# Fitting an antibody around a helix aspartate

An aspartate sits partway along a helix of a bacterial thiamine-binding protein domain-containing protein, offering its negative charge to an antibody Fv. We follow that Fv through a series of swaps, comparing each variant with the incumbent, the best design so far. All structures and binding outcomes here are computed, and none has been measured.

Target: MQDRHCVADIQVVPQGPDRATTYALIDRAIDVIEGSGLHYEVGAMSTTFEGDPAQVWEVLRQVHQAALSAGAPSQLTTIRLIESADGPTMNEKTGKFR

Starting Fv: VH: QVQLVQSGAEVKKPGASVKVSCKASGYTFTDHDMNWVRQATGQGLEWMGGMLAGNYPGGYAQKFQGRVTMTTNTAISTAYMELSSLRSEDTAVYYCVRKDSYYGGGGRFTRFDPWGQGTLVTVSS VL: QSVLTQPPSASGTPGQRVTISCSGSSSNTGLYLVSWYQQLPGTAPKLLIYSNNQRASGVPDRFSGSKSGTSASLAIGGLQSEDEADYYCAALVNPETYDWVFGGGTRLTVL

Modelled complex:
């Protein structure tokens, strides 16, 4: 059985009462990604992370919920996801530009 | 220098309320969350709840739901924790602690630092 | 009872290596963002380790943290008498509800 690989990119935009609160909710989302132990990079617009498909999907769900946990009335979450049978990793996608 | 300075010790009777203050300095107060943790004499640390950056509730531990209110006054960089309907079991040292998230060395790091000096609240008849 | 389990006590003699464990509830998500605190008697907790294995500024390199699955460890090498203290882990234990919890604490006795 080949191990499948998943690269995901996620942005959460919670409806908070002000900018400081909105950024604090986004920080909760990034804490979950950091805490997952998966390889990740924080970008200007979103956070990209990678791993086993089942784990990536679970982390995506947790990220969305963590930002909502303080009771924001709504949240827009944008996800892009590539799943493949055999890579490429984030480093393989971007490494030559580093 | 990042510092959290708490209000002084308090003695309360059962059924009263207490409000502990925590004044922050050395950082932008609205960039970080403030949390409250208590410790009864000879016991462990117990998370009570926190405020998101600014004056927005981040959640309270279920044990304290309905009895605790956390607020901030961002104009003076001060966080408050108020605990009502006090019982003798609420005798403890109450700490404020900042949740600091920052980027450095190509990574992101999250920690609870610094801690306030603690405020002893004694509840006795 | 805390959802983070630590042994209530640990002991060692000067120069030895001691480990203190911190175990979370079983789940597919594991313990997130483990941190460790030292509390000397009569003082506020002091951060030792954050983000599982990052040493706080000014903490000697004989202190180290590690994490595997739902278990984390604080290791203290070259044990010294001044290491006698209470040690607490903390972690994000329910990432989807964003719940932070402290372990029950471990009292370390040196010789």
């Amino acid at each position: 059985m080949q191990d499948r690989h998943c690269v995901a990119d996620i942005q959460v935009v919670p409806q908070g009462p002000d900018r400081a609160t909105t950024y604090a909710l986004i920080d909760r989302a990034i804490d979950v990604i950091e805490g997952s132990g998966l390889h990740y990079e924080v970008g200007a617009m979103s956070t990209t992370f990678e791993g086993d498909p089942a784990q990536v999907w679970e982390v995506l769900r947790q990220v969305h919920q963590a930002a909502l946990s303080a009771g924001a009335p709504s949240q827009l979450t944008t996800i892009r996801l590539i799943e493949s049978a055999d890579g490429p990793t984030m480093n393989e996608k971007t490494g030559k530009f580093r | 220098q990042v510092q959290l300075v708490q209000s002084g010790a308090e003695v309360k009777k059962p059924g009263a309320s207490v409000k502990v203050s925590c004044k922050a300095s050395g950082y932008t107060f609205t960039d970080h969350d403030m949390n409250w943790v208590r410790q009864a004499t000879g016991q462990g640390l117990e998370w009570m709840g926190g405020m998101l950056a600014g004056n927005y509730p981040g959640g309270y531990a279920q044990k304290f739901q309905g009895r605790v209110t956390m607020t901030t006054n961002t104009a003076i960089s001060t966080a408050y924790m108020e605990l009502s309907s006090l019982r003798s079991e609420d005798t403890a040292v109450y700490y404020c602690v900042r949740k600091d998230s920052y980027y450095g060395g190509g990574g992101r790091f999250t920690r609870f630092d610094p801690w306030g000096q603690g405020t002893l609240v004694t509840v006795s008849s | 009872q805390s959802v983070l389990t630590q042994p209530p006590s640990a002991s060692g003699t000067p120069g030895q290596r001691v480990t203190i464990s911190c175990s979370g509830s079983s789940s597919n998500t594991g313990l997130y963002l483990v941190s460790w605190y030292q509390q000397l008697p009569g003082t506020a907790p002091k951060l030792l380790i954050y983000s599982n294995n990052q040493r706080a500024s000014g903490v000697p390199d004989r202190f180290s943290g590690s994490k595997s699955g739902t278990s984390a460890s604080l290791a203290i090498g070259g044990l010294q008498s001044e290491d006698e203290a209470d040690y607490y882990c903390a972690a994000l234990v329910n990432p989807e509800t964003y719940d932070w919890v402290f372990g029950g604490g471990t009292r370390l006795t040196v010789l």

H: and L: mark the antibody's heavy and light chains, and unprefixed residues belong to the target. Numbering runs sequentially along each chain.

Our aspartate is Asp31. It forms a salt bridge with H:Lys99 and hydrogen bonds with H:Thr110 and L:Tyr98. CDR-H2 covers the start of its helix, CDR-L1 covers the far end, and CDR-L3 reaches a second helix around Gln62.

## H:A53G/L:Y98S

This variant is thought to leave the Fv far less able to bind. H:Ala53 in CDR-H2 rests on Ala20, while L:Tyr98 in CDR-L3 lies against Arg28 and Asp31. Both swaps remove packing surface, and serine probably cannot reach the aspartate. No reliable complex emerges, and the blame cannot be divided.

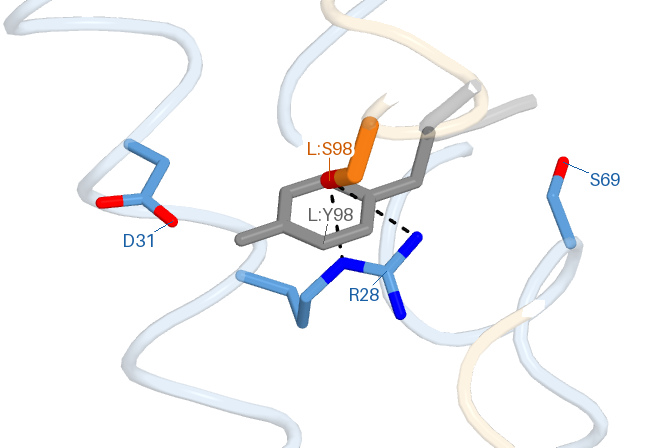
L:Y98S near Arg28, Asp31 and Ser69, with the old side chain gray, the new one orange and the target's residues blue. These views use one predicted model apiece and draw its polar contacts as dashes; the discussion ignores those that don't recur across predictions.

## H:Y56F/H:T110A

According to the prediction, this pair makes the Fv about equally good at holding the target. Phenylalanine keeps the contacts of H:Tyr56 in CDR-H2 with Pro17, Thr21 and Ala70. Alanine gives up the hydrogen bond from H:Thr110 in CDR-H3 to Asp31. Neither hydroxyl seems essential, and the starting design stays.

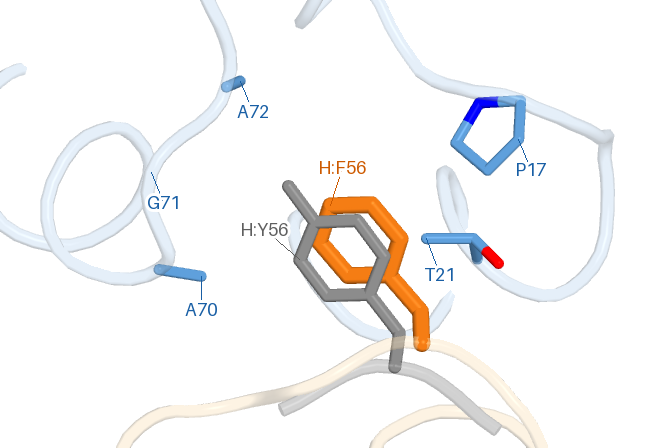
H:Y56F beside Pro17, Thr21 and Ala70.

## L:L33F

On its own, this swap may well loosen predicted binding drastically. L:Leu33 in CDR-L1 nestles against Asp31, Glu34 and Gly35, where glycine lets it approach the helix closely. With phenylalanine, the Fv has no dependable placement. A rigid ring is probably too bulky here.

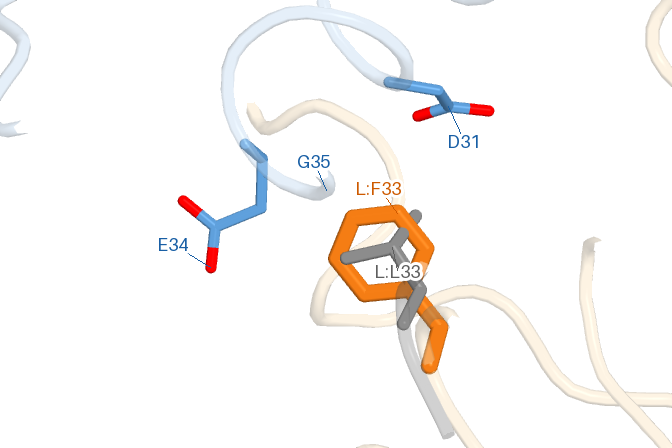
L:L33F facing Asp31, Glu34 and Gly35.

## H:D31E/H:R108K

These swaps likely make the Fv a tighter binder in the model, and the variant becomes the incumbent. Both preserve charge. H:Asp31 in CDR-H1 has no lasting target contact, nor does its replacement. H:Arg108 in CDR-H3 grazes Glu34 and Tyr40, whereas lysine stays clear. L:Tyr32 also loses touch with Ser36. The contacts do not explain the gain.

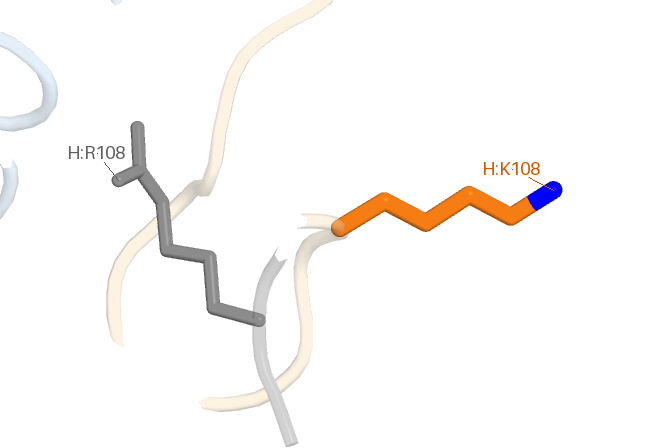
H:R108K, with the old binder laid onto the new pose and no target residue close enough to draw.

## L:T29S

The L:T29S variant is thought to leave the Fv better able to bind, so it takes over as incumbent. The swap removes a methyl group in CDR-L1, and neither residue steadily touches the target. The loop carrying L:Leu33 might settle differently, but the contacts offer no explanation.

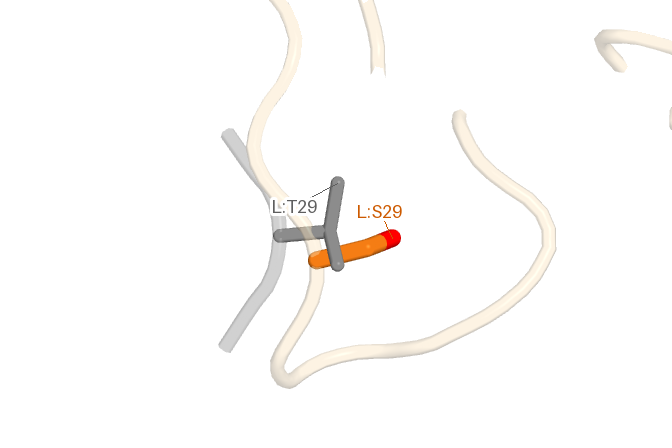
L:T29S, with no target residue close enough to draw.

## H:F109Y

The prediction has this swap making the Fv neither better nor worse at holding the target. H:Phe109 in CDR-H3 leans on Glu34 and on Tyr40 in a neighboring strand. Tyrosine keeps only the Glu34 contact, which suggests that touching Tyr40 is optional. The incumbent stands.

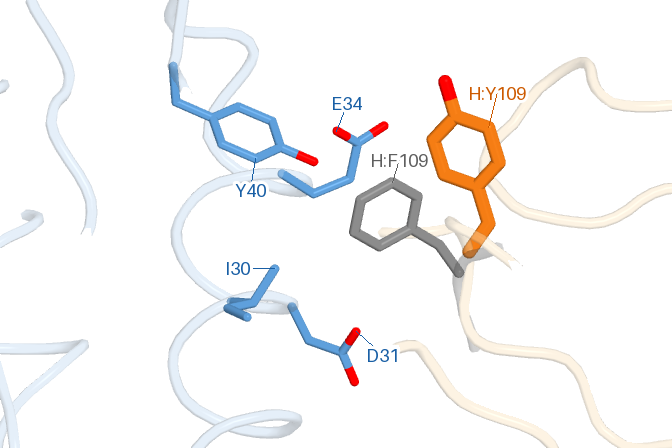
H:F109Y among Ile30, Asp31, Glu34 and Tyr40.

## H:F109M/L:Y98W

This variant may well bind far less tightly, the calculation suggests. Methionine replaces the ring against Glu34 and Tyr40 with a flexible chain. Tryptophan puts a larger ring beside Arg28 and lacks the hydroxyl that bonds to Asp31. The Fv cannot be placed convincingly, and either swap could be responsible.

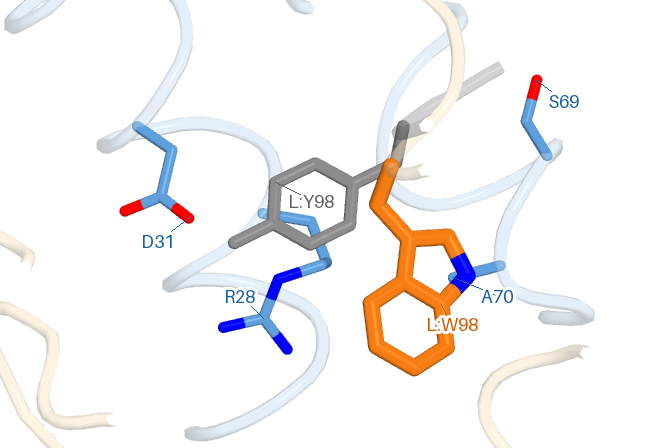
L:Y98W near Arg28, Asp31, Ser69 and Ala70.

## L:L33Y/L:Y98L

This pair likely makes the Fv a much looser binder, with no trustworthy complex predicted. Tyrosine brings a ring to the leucine's spot against Asp31, Glu34 and Gly35, echoing L:L33F. That might be enough, but leucine at L:98 also removes the ring beside Arg28 and cannot offer Asp31 a side-chain hydrogen bond.

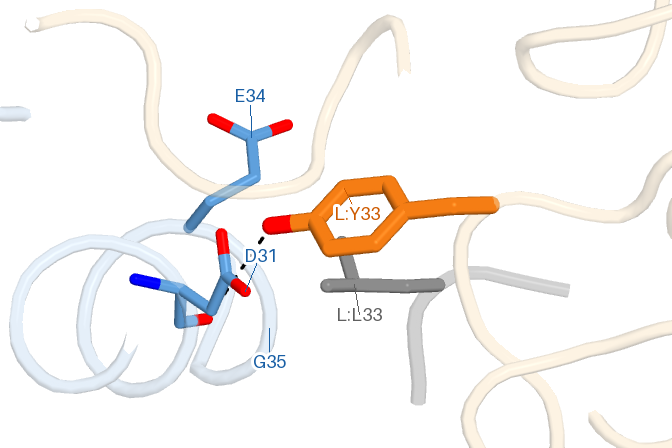
L:L33Y facing Asp31, Glu34 and Gly35.

## H:L52F/H:F109R

The model leaves this variant far less able to bind. In the incumbent, H:Leu52 of CDR-H2 fits against Thr21, Ala24, Leu25 and Arg28. Phenylalanine keeps Ala24 and Leu25 but trades the others for Ala70. H:Ala53 loses Ala20 and Thr21, and H:Tyr103 loses Tyr23.

Arginine at H:109 adds a salt bridge to Glu34 and a hydrogen bond to Tyr40, and more polar contacts appear elsewhere. They apparently cannot offset the disturbed packing, though neither swap is isolated.

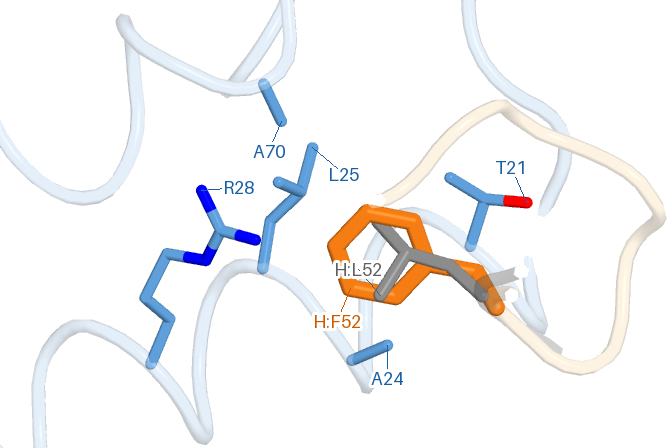
H:L52F against Thr21, Ala24, Leu25, Arg28 and Ala70.

## H:T30F/L:T97W

According to the prediction, these swaps make the Fv worse at holding the target. H:Thr30 in CDR-H1 only brushes Ala20, and phenylalanine makes fuller contact. L:Thr97 in CDR-L3 skims Ser69, and tryptophan does little more than skim Gln65 too.

Meanwhile H:Leu52 loses Arg28, and H:Ala53 exchanges its packing against Thr21 for a backbone hydrogen bond. Extra bulk at the rim may nudge CDR-H2 out of place.

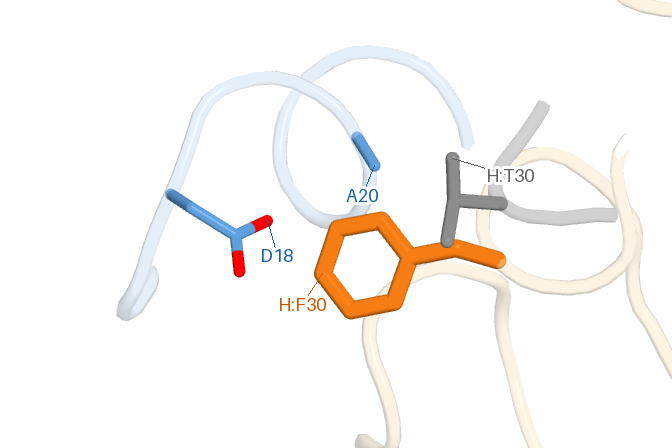
H:T30F near Asp18 and Ala20.

## H:S101M/H:F109Y

This variant may well bind as tightly as the incumbent, going by the model, and is not kept. H:Ser101 in CDR-H3 touches Asp27, and methionine extends to Ala24 as well. Tyrosine again keeps Glu34 without Tyr40, and H:Tyr102 loses Ile30. Since H:F109Y alone is neutral, methionine seems to bring no net benefit.

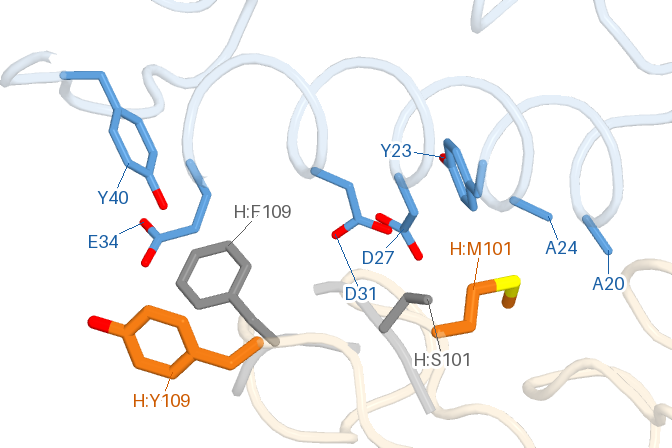
H:S101M and H:F109Y with Ala24, Asp27, Asp31, Glu34 and Tyr40.

## H:D33L/L:Y98E

These swaps likely make the Fv a far looser binder in the prediction. Leucine at H:33 in CDR-H1 turns a glancing contact with Ala24 into a proper one. Glutamate at L:98 still touches Arg28, but replaces the hydrogen bond to Asp31 with a nearby negative charge.

Repulsion is a plausible cause, although CDR-H2 also shifts. H:Leu52 loses Arg28 and H:Ala53 loses Ala20, while H:Tyr56 picks up Gln15, Leu25 and Gly71.

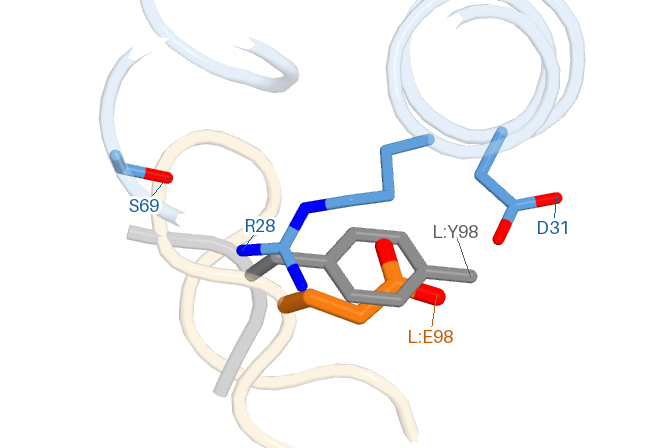
L:Y98E near Arg28, Asp31 and Ser69.

## H:T110Y/L:P95Q

This variant is expected to leave the Fv much less able to bind, and it yields no credible complex. Tyrosine may crowd the space where H:Thr110 bonds to Asp31. Glutamine removes L:Pro95, which sits against Val32 and Gln62 and probably stiffens CDR-L3. Since alanine is tolerated at H:110, crowding or the lost proline seems likelier than the missing hydrogen bond.

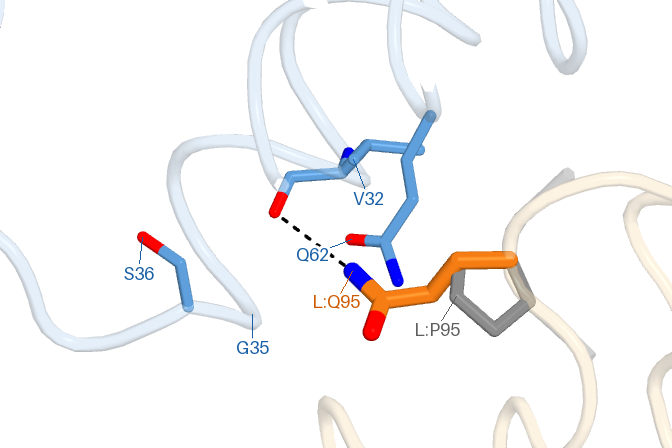
L:P95Q near Val32, Gly35, Ser36 and Gln62.

## H:A53G/H:F112L

The prediction makes this pair worse at holding the target. H:Ala53 fits against Ala20 and Thr21, whereas glycine only grazes Ala20 and Ala24. H:Leu52 also loses Arg28. The missing methyl is a reasonable suspect, but H:112 in CDR-H3, which has no steady target contact as either residue, could affect loop shape.

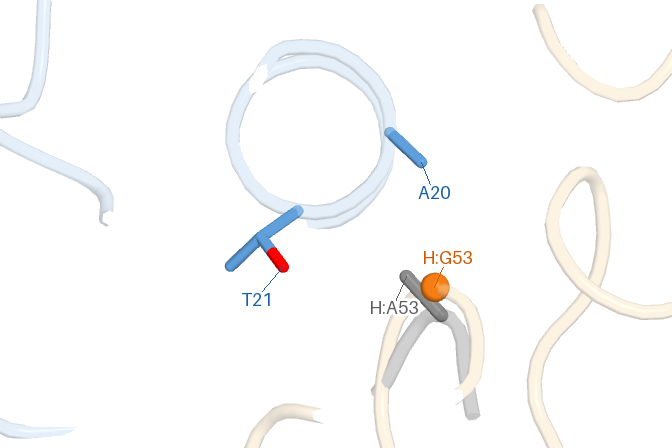
H:A53G beside Ala20 and Thr21.

## H:Y56L

Taken alone, this swap may well give weaker predicted binding. H:Tyr56 spans Pro17, Thr21 and Ala70, while leucine reaches only Thr21. H:Leu52 loses Arg28, and H:Ala53 trades packing for a backbone hydrogen bond at Thr21. Phenylalanine preserves the full span, so the broad ring is probably what matters.

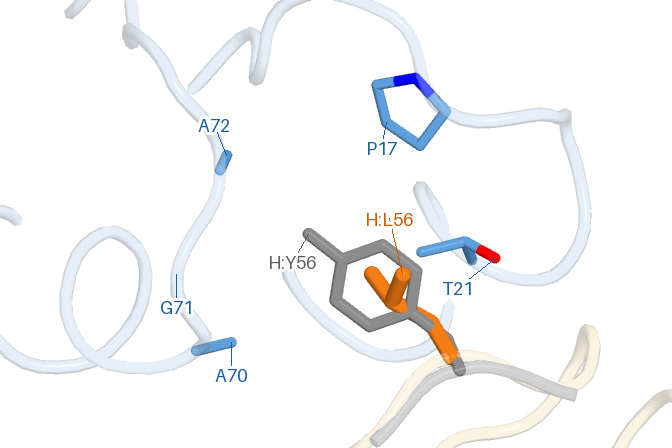
H:Y56L beside Pro17, Thr21 and Ala70.

## H:G104D

This swap likely leaves modelled binding neither tighter nor looser, and the incumbent remains. H:Gly104 in CDR-H3 just reaches Asp27, and aspartate makes no lasting contact. H:Tyr103 gains a hydrogen bond to Asp27 and touches Val42, and H:Lys99 regains its salt bridge to Asp31. Against that, H:Ala53 loses Thr21, H:Ser101 loses Asp27 and H:Tyr102 loses Ile30. The changes seem to cancel.

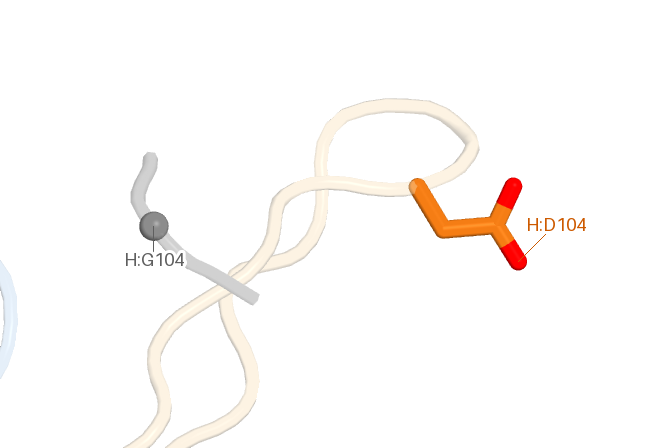
H:G104D, with the old binder laid onto the new pose and no target residue close enough to draw.

## H:F109Y/L:Q54K

This variant is thought to leave the Fv better able to bind, and it becomes the incumbent. Tyrosine once more keeps Glu34 and drops Tyr40, while H:Gly104 gains a backbone hydrogen bond to Asp27. Neither glutamine nor lysine at L:54 in CDR-L2 steadily contacts the target.

H:F109Y alone is neutral, which points to the lysine, by itself or in combination. Its positive charge may suit this acidic helix from a distance.

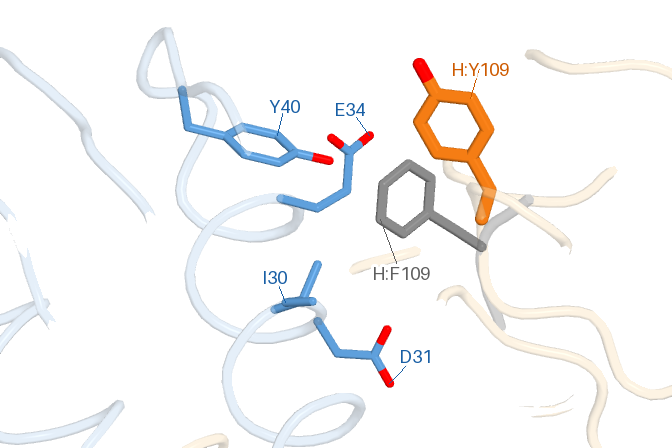
H:F109Y among Ile30, Asp31, Glu34 and Tyr40.

## What this target wants

The best design carries H:D31E/H:R108K/H:F109Y/L:T29S/L:Q54K. It is predicted to bind far better than the start, with a confidently modelled interface.

Final Fv: VH: QVQLVQSGAEVKKPGASVKVSCKASGYTFTEHDMNWVRQATGQGLEWMGGMLAGNYPGGYAQKFQGRVTMTTNTAISTAYMELSSLRSEDTAVYYCVRKDSYYGGGGKYTRFDPWGQGTLVTVSS VL: QSVLTQPPSASGTPGQRVTISCSGSSSNSGLYLVSWYQQLPGTAPKLLIYSNNKRASGVPDRFSGSKSGTSASLAIGGLQSEDEADYYCAALVNPETYDWVFGGGTRLTVL

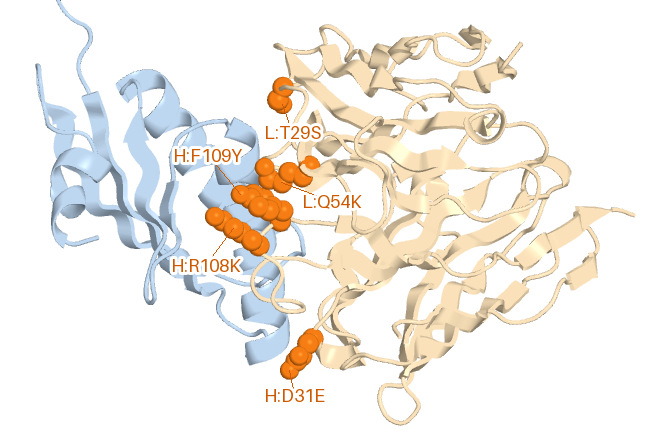
The final complex, with the target pale blue, the binder pale orange and the changed side chains as orange spheres.

The predictions favor keeping the core and making modest swaps around it, mostly where there is little direct contact. Near Asp31, they favor tyrosine at L:98, a compact leucine at L:33 and a small residue at H:110, with H:Lys99 supplying positive charge. Every variant replacing L:Tyr98 fares much worse, though each carries a second swap.

At the helix's start, they favor leucine at H:52, alanine at H:53 and an aromatic ring at H:56. Glu34 accepts phenylalanine or tyrosine at H:109. In the final model, H:Tyr102 and H:Tyr103 cover the patch around Ile30, while L:Pro95 and L:Glu96 hold the second helix.

The clearest thing to avoid is a ring at L:33. Paired swaps also caution against negative charge at L:98, bulk at H:52, H:110 or the rim, and losing L:Pro95. On this target, extra polar contacts do not appear to make up for a poorer fit along the helix.